Designing a minibinder against a pyridoxamine 5'-phosphate oxidase family protein

The surface our binder covers is a patchwork of strands, loops and helices, with oily side chains scattered among charged ones. It belongs to a pyridoxamine 5'-phosphate oxidase family protein from Pseudomonadota, possibly a single domain of it. All structures and outcomes here are computed, and none has been tested at the bench.

Target: MLTQDMKDTLHKQRLGFVATVSETGEPNLSPKGTFVVVDDRTLAFGDIRSPGTIANLCHSPAVEVNFVDPLRRKGFRARGTATIHARDSDIYRLHRARFDRWGTMANRIEHIVLIDVLYAKSLSTPAYDDGAREDDLRAQWSATLLSD

Starting binder, 89 residues: MSDFDFDIEDRFLAMLDAAQHASDETLEETVVALRAAFFQSEDERELMRRALRRARRKFPGARRLVKRLDAELRELERAAREERRRRRR

Predicted complex (target, then binder):
Amino acid sequence: MLTQDMKDTLHKQRLGFVATVSETGEPNLSPKGTFVVVDDRTLAFGDIRSPGTIANLCHSPAVEVNFVDPLRRKGFRARGTATIHARDSDIYRLHRARFDRWGTMANRIEHIVLIDVLYAKSLSTPAYDDGAREDDLRAQWSATLLSD
Amino acid sequence: MSDFDFDIEDRFLAMLDAAQHASDETLEETVVALRAAFFQSEDERELMRRALRRARRKFPGARRLVKRLDAELRELERAAREERRRRRR
């Protein structure tokens, strides 16, 4: 389900985008930097001041997460269903230690959101279909960002 | 020095580049997400401070975001100093 390359992308990029749908059918896209891999079928993130995302997931648990590595022009999407766990829940307590790497910021997590991944798909730039090399694309991005 | 992954600084810069086009309505959400992703250790925060200085000149559209992230770094440093003081007594 989640491949090792997808997990590596999440750990290196650290920032993911969460797609949710409002009660009126409007899309929402929210960045999150508190993602962890629970297992091959499960992602989690810690909710810090994301009331819109939480409200949407309470109404409709359908969720998609995208991770993109701009240096390598690779990424993945993971689609599934979310459950929301407040601080006083057993599930929150069970998973809280996974967020210890955020130190005192983890104390601000109001909900732990678990995502049961129904499918995941790698994303890549069409340049790889034409024989581009990852090291060259990475060097190109690095030179662009450091110019000046 | 050589043990640190230079990719993380460039990833942060790439995120700041992309975020400079975000609306002010998402500013605080973006700040929280970037802090969580990139300010996890003292070594990382030092690299991100360097990146923020570069972004201030290179990404003028991100000036407000950079100011907010600088404030977050100062708050983390202040909290660390207070914790050391409490442990002393």

Edits are always to the binder. Each mutant is built on and compared with the template, the best design so far.

1. Problem: Do E to K at position 29 and A to S at position 37 weaken or strengthen binding? Solution: They greatly weaken predicted binding, leaving no reliable pose. In the template's second helix, E29 hydrogen-bonds to target S30 and pairs with target K32, while A37 nestles against target R14 and L15. A lysine at 29 could be repelled by target K32, but the two edits cannot be separated.

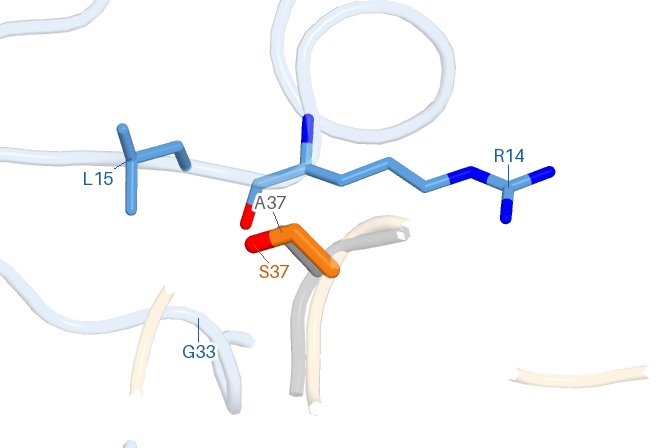
A to S at position 37 near target R14, L15 and G33, with the old side chain gray, the new one orange and target residues blue. These views use one predicted model apiece and draw its polar contacts as dashes; the text goes by what most predictions agree on, which may be fewer bonds.

2. Problem: How does F to E at position 6 affect binding? Solution: Predicted binding improves, and this mutant becomes the template. F6, in a loop, only grazes target R138, and E6 has no lasting contact. Elsewhere, binder L34 now meets target L15. Trading a little-used aromatic ring for an acid may suit this basic neighborhood, though no direct contact explains the gain.

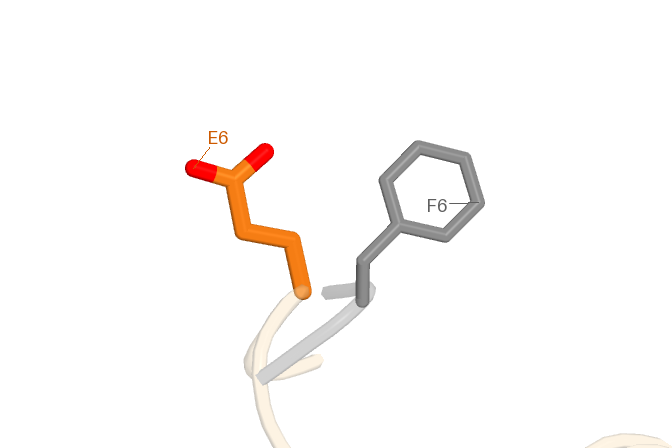
F to E at position 6, with no target residue near enough to draw.

3. Problem: Where do A to I at position 14, A to G at position 36 and F to Y at position 38 leave us? Solution: Ahead of the template in predicted binding, so all three carry forward. In the first helix, A14 touches target P70 and W141, whereas I14 reaches target P70, L71, L145 and L146, plausibly filling that oily patch better. G36 gives up packing on target G33 and M105 but keeps the backbone hydrogen bond to target W102. The hydroxyl of Y38 adds a bond to the backbone of target Q13. No one edit can claim the gain.

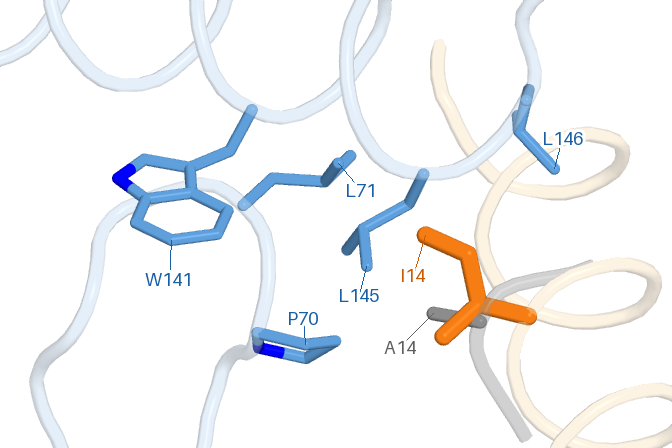
A to I at position 14, with target P70, L71, W141, L145 and L146.

4. Problem: Does a mutant with D to S at position 7, E to K at position 29 and A to H at position 37 outperform the template? Solution: No, it is predicted to do far worse, with no dependable placement on the target. Serine cannot make the salt bridges from D7 to target R72 and R138, K29 replaces a hydrogen-bond partner of target S30, and histidine may crowd target R14 and L15. Both mutants with K29 lose their pose, but both also enlarge residue 37.

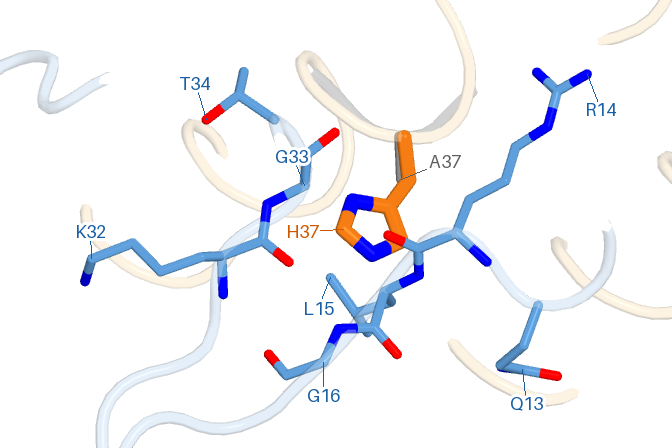
A to H at position 37, laid onto the template's pose, with target Q13, R14, L15, G16, K32, G33 and T34.

5. Problem: Is complex formation favored or disfavored by E to D at position 28 with A to V at position 33? Solution: Disfavored, the prediction says. The shorter D28 loses the salt bridge to target R49. V33 keeps alanine's contacts with target P31 and K32 and adds target L15, but binder E29 loses its hold on target S30 and P31, and binder M15 leaves target L15. The branched valine may be wedging its neighbors away.

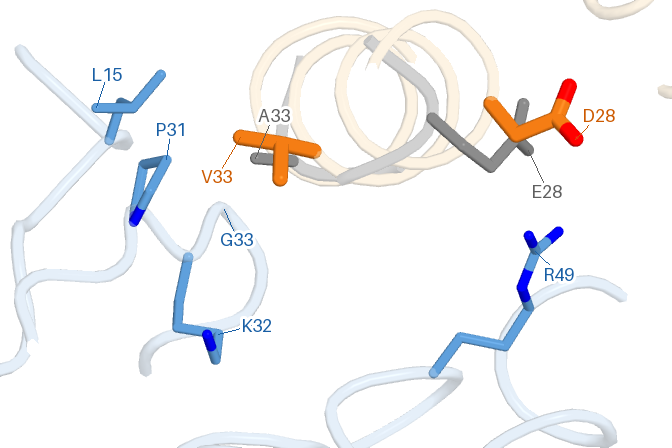
A to V at position 33 and E to D at position 28, with target L15, P31, K32, G33 and R49.

6. Problem: Are D to T at position 5 and L to E at position 34 tolerated without loss of affinity? Solution: No, predicted affinity falls sharply. D5 rests on target K12 and L34 brushes target L15, while neither replacement keeps a contact. The bond from binder Y38 to target Q13 also goes. Perhaps L34 supports the binder's own helical packing, which a charge would disturb.

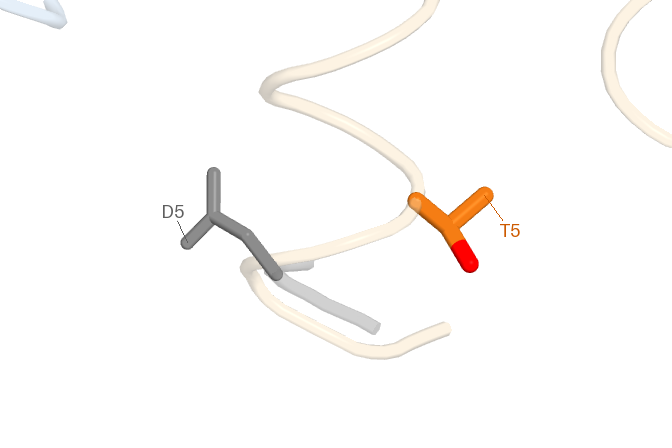
D to T at position 5, with the old binder laid onto the new pose and no target residue near enough to draw.

7. Problem: Do E to Q at position 44 and A to G at position 79 strengthen or weaken binding? Solution: They weaken it in the model. In the third helix, the salt bridge from E44 to target R14 becomes a neutral hydrogen bond, and binder A37 loses its backbone bond to the same arginine. G79 drops a faint contact with target T104 and may loosen the fourth helix, where L76 leaves target M105. A new bridge from binder E75 to target R108 does not make up the difference.

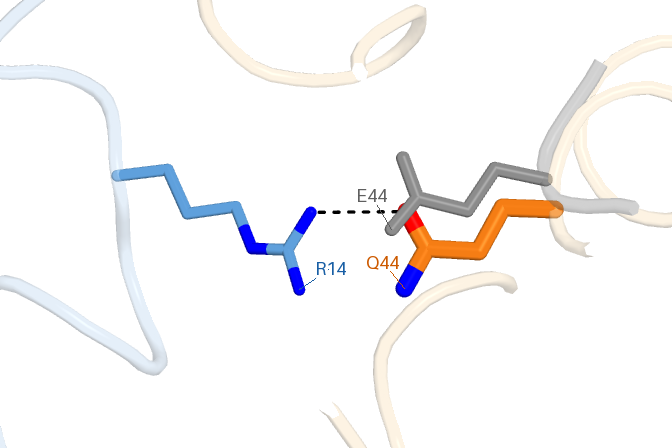
E to Q at position 44, with target R14.

8. Problem: What happens to binding with A to Q at position 33 and E to W at position 72? Solution: It is predicted to be badly impaired. Q33 keeps its packing on target P31 and K32 and adds hydrogen bonds to the backbone of target G33 and I48. However, W72 forfeits the salt bridge from E72 to target R108 and finds no partner. As with V33, binder E29 comes off target P31, hinting that space at 33 is limited.

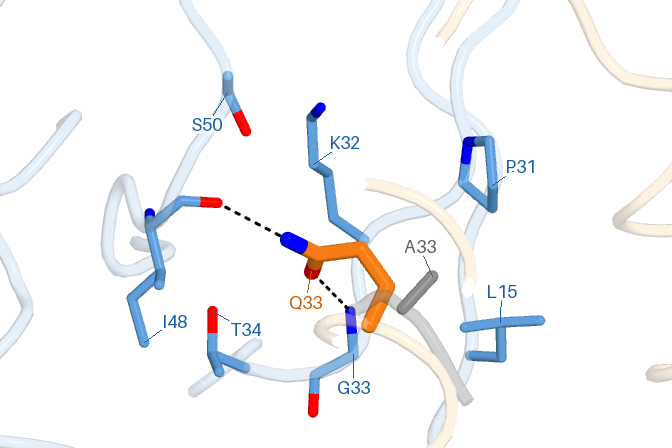
A to Q at position 33, with target L15, P31, K32, G33, T34, I48 and S50.

9. Problem: Where does D to N at position 5 stand against the template? Solution: About level in predicted binding, and the template stays. The neutral amide loses the aspartate's contact with target K12 at no evident cost. That makes E34 the likelier culprit in mutant 6, although threonine need not behave like asparagine.

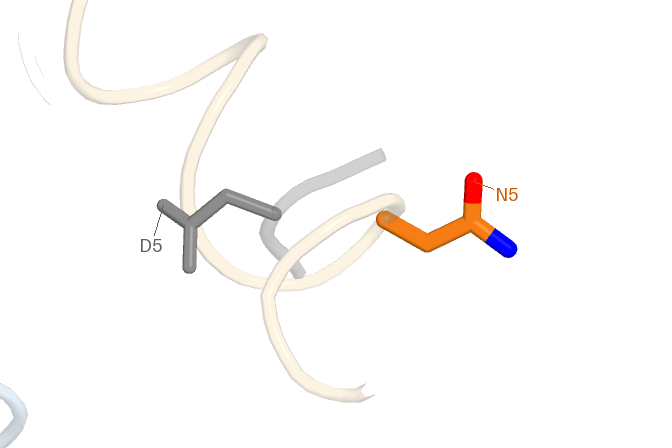
D to N at position 5, with the old binder laid onto the new pose and no target residue near enough to draw.

10. Problem: Does R to K at position 11 with G to D at position 36 outperform the template? Solution: Yes, it is predicted to bind better and becomes the template. K11 gives up arginine's salt bridge to target D69 and hydrogen bond to target Q13, lying instead against target Q13, P70 and L71, still near the like charge of target R72. D36 keeps the backbone bond to target W102 and adds packing on target G33 and T34. Binder Y38 and A37 lose their backbone bonds to target Q13 and G33, respectively. A closer fit may outweigh the lost polar contacts, but neither edit is tested alone.

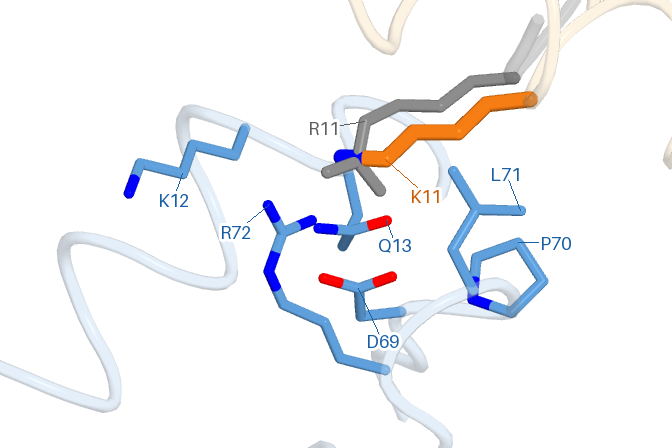
R to K at position 11, with target K12, Q13, D69, P70, L71 and R72.

11. Problem: Is complex formation favored or disfavored by D to L at position 10? Solution: It is predicted to be disfavored. D10 touches only target L146, while L10 spreads across target L71, W141, S142, L145 and L146. That extra packing does not explain a loss. One possibility is that the acid matters near target R138, its salt-bridge partner in the starting design.

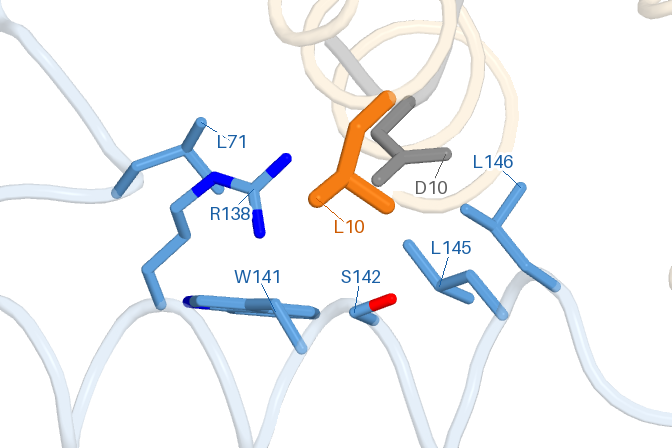
D to L at position 10, with target L71, R138, W141, S142, L145 and L146.

12. Problem: Are D to R at position 3, D to L at position 10 and V to E at position 32 tolerated together? Solution: No, predicted affinity drops. Where D3 has no steady partner, R3 pairs with target D135 but sits near the like-charged target R138. L10 again packs widely, and E32 trades valine's contact with target I48 for a bridge to target R49. Binder D7 loses its bridge to target R72, and binder I14 leaves target L71. L10 alone already carries a penalty, which these new pairings do not overcome.

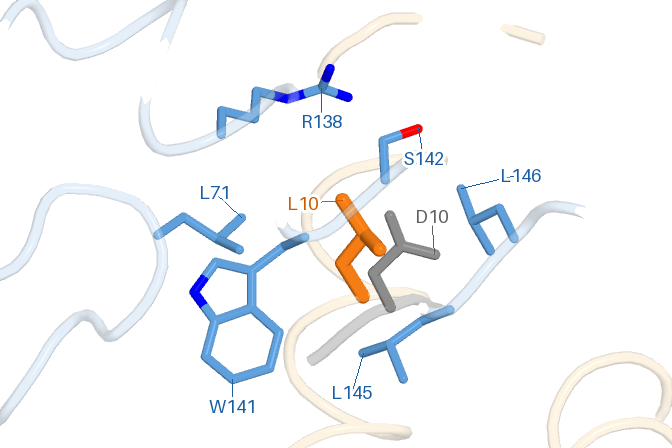
D to L at position 10 in the triple mutant, with target L71, R138, W141, S142, L145 and L146.

13. Problem: Do just D to R at position 3 and D to L at position 10 weaken or strengthen binding? Solution: They weaken predicted binding. R3 again sits by target D135 and R138, L10 covers the same patch, and binder I14 again leaves target L71. The loss therefore does not need E32. Removing two acids near target R138 may be costly, with L10 the common thread.

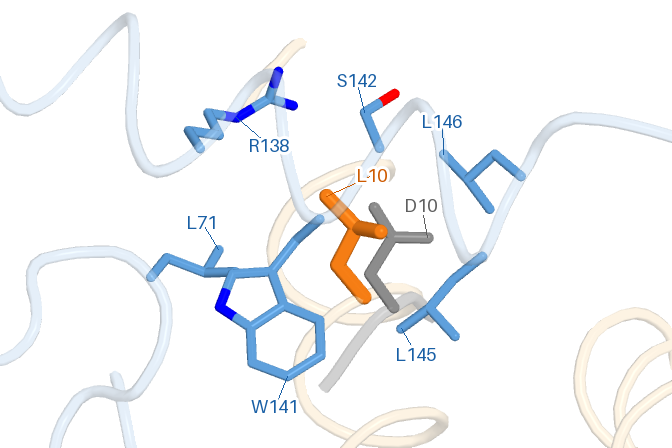
D to L at position 10 in the double mutant, with target L71, R138, W141, S142, L145 and L146.

14. Problem: What does V to E at position 32 do on its own? Solution: Predicted binding is essentially unchanged, so V32 stays. Packing on target I48 gives way to a salt bridge with target R49, apparently an even trade at a site with both an oily and a basic partner.

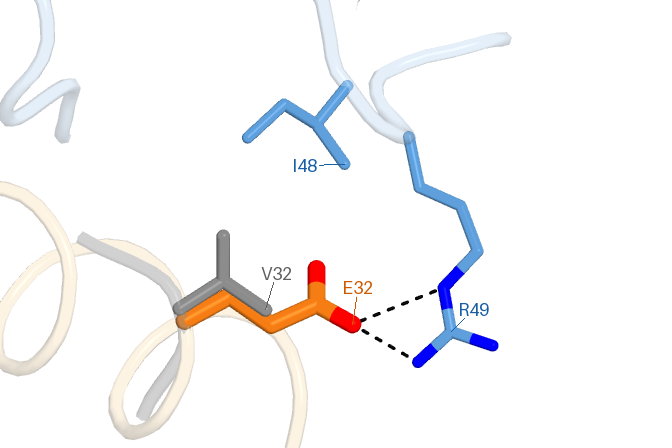
V to E at position 32, with target I48 and R49.

15. Problem: Where does H to Y at position 21 stand against the template? Solution: Far behind in predicted binding. Neither side chain at this loop position holds on to the target. Elsewhere, binder K11 leaves target P70 and a few contacts form, none of which explains so large a drop. The loop may help position the first two helices.

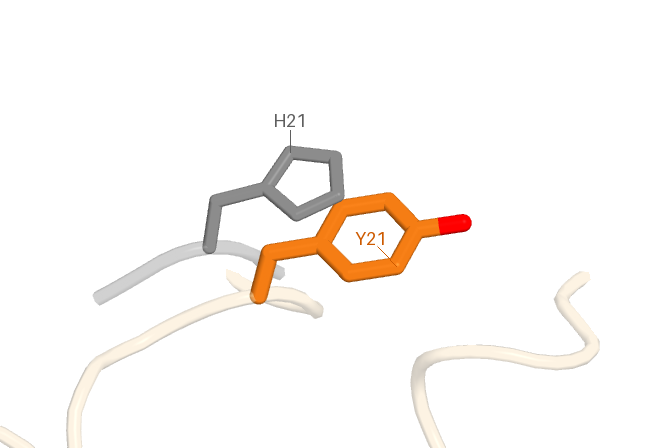
H to Y at position 21, with no target residue near enough to draw.

16. Problem: Does E to H at position 28 with A to G at position 37 outperform the template? Solution: No, predicted binding is on par, and the template stays. H28 loses the bridge to target R49. G37 gives up packing on target R14 and L15 but keeps its backbone bond to target R14. Unless the edits offset each other, the bridge is dispensable, which points toward V33 as the trouble in mutant 5.

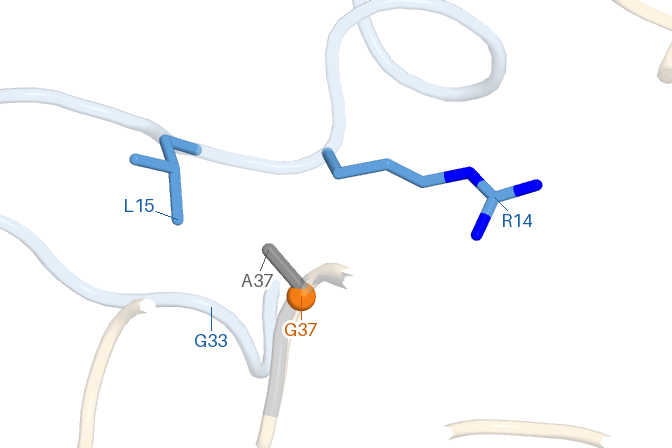
A to G at position 37, with target R14, L15 and G33.

The best design overall is mutant 10, with a confidently modelled interface and far better predicted binding than the start. It carries F to E at position 6, R to K at position 11, A to I at position 14, A to D at position 36 (by way of G) and F to Y at position 38.

Final binder: MSDFDEDIEDKFLIMLDAAQHASDETLEETVVALRDAYFQSEDERELMRRALRRARRKFPGARRLVKRLDAELRELERAAREERRRRRR

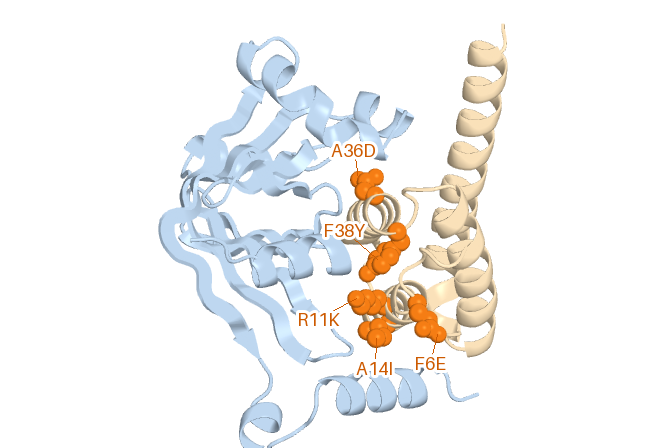
The final complex, with the target pale blue, the binder pale orange and side chains that differ from the start as orange spheres.

So what does this target want? The predictions favor acids facing its arginines: binder D7 at target R72 and R138, and binder E44 at target R14, with E6 and D10 in support. They favor a branched hydrophobic residue at binder position 14, against target P70, L71 and L145, with binder K11 alongside. In the second helix they favor E29 at target S30, D36 by target G33, T34 and W102, and small side chains at 33 and 37. Many of these preferences come from combined edits, so individual contributions remain uncertain.

Binder positions 5 and 32, and probably 28, have some latitude. The predictions argue against leucine at 10 and tyrosine at 21 and, less directly, against lysine at 29, an acid at 34 and added bulk at 33 or 37.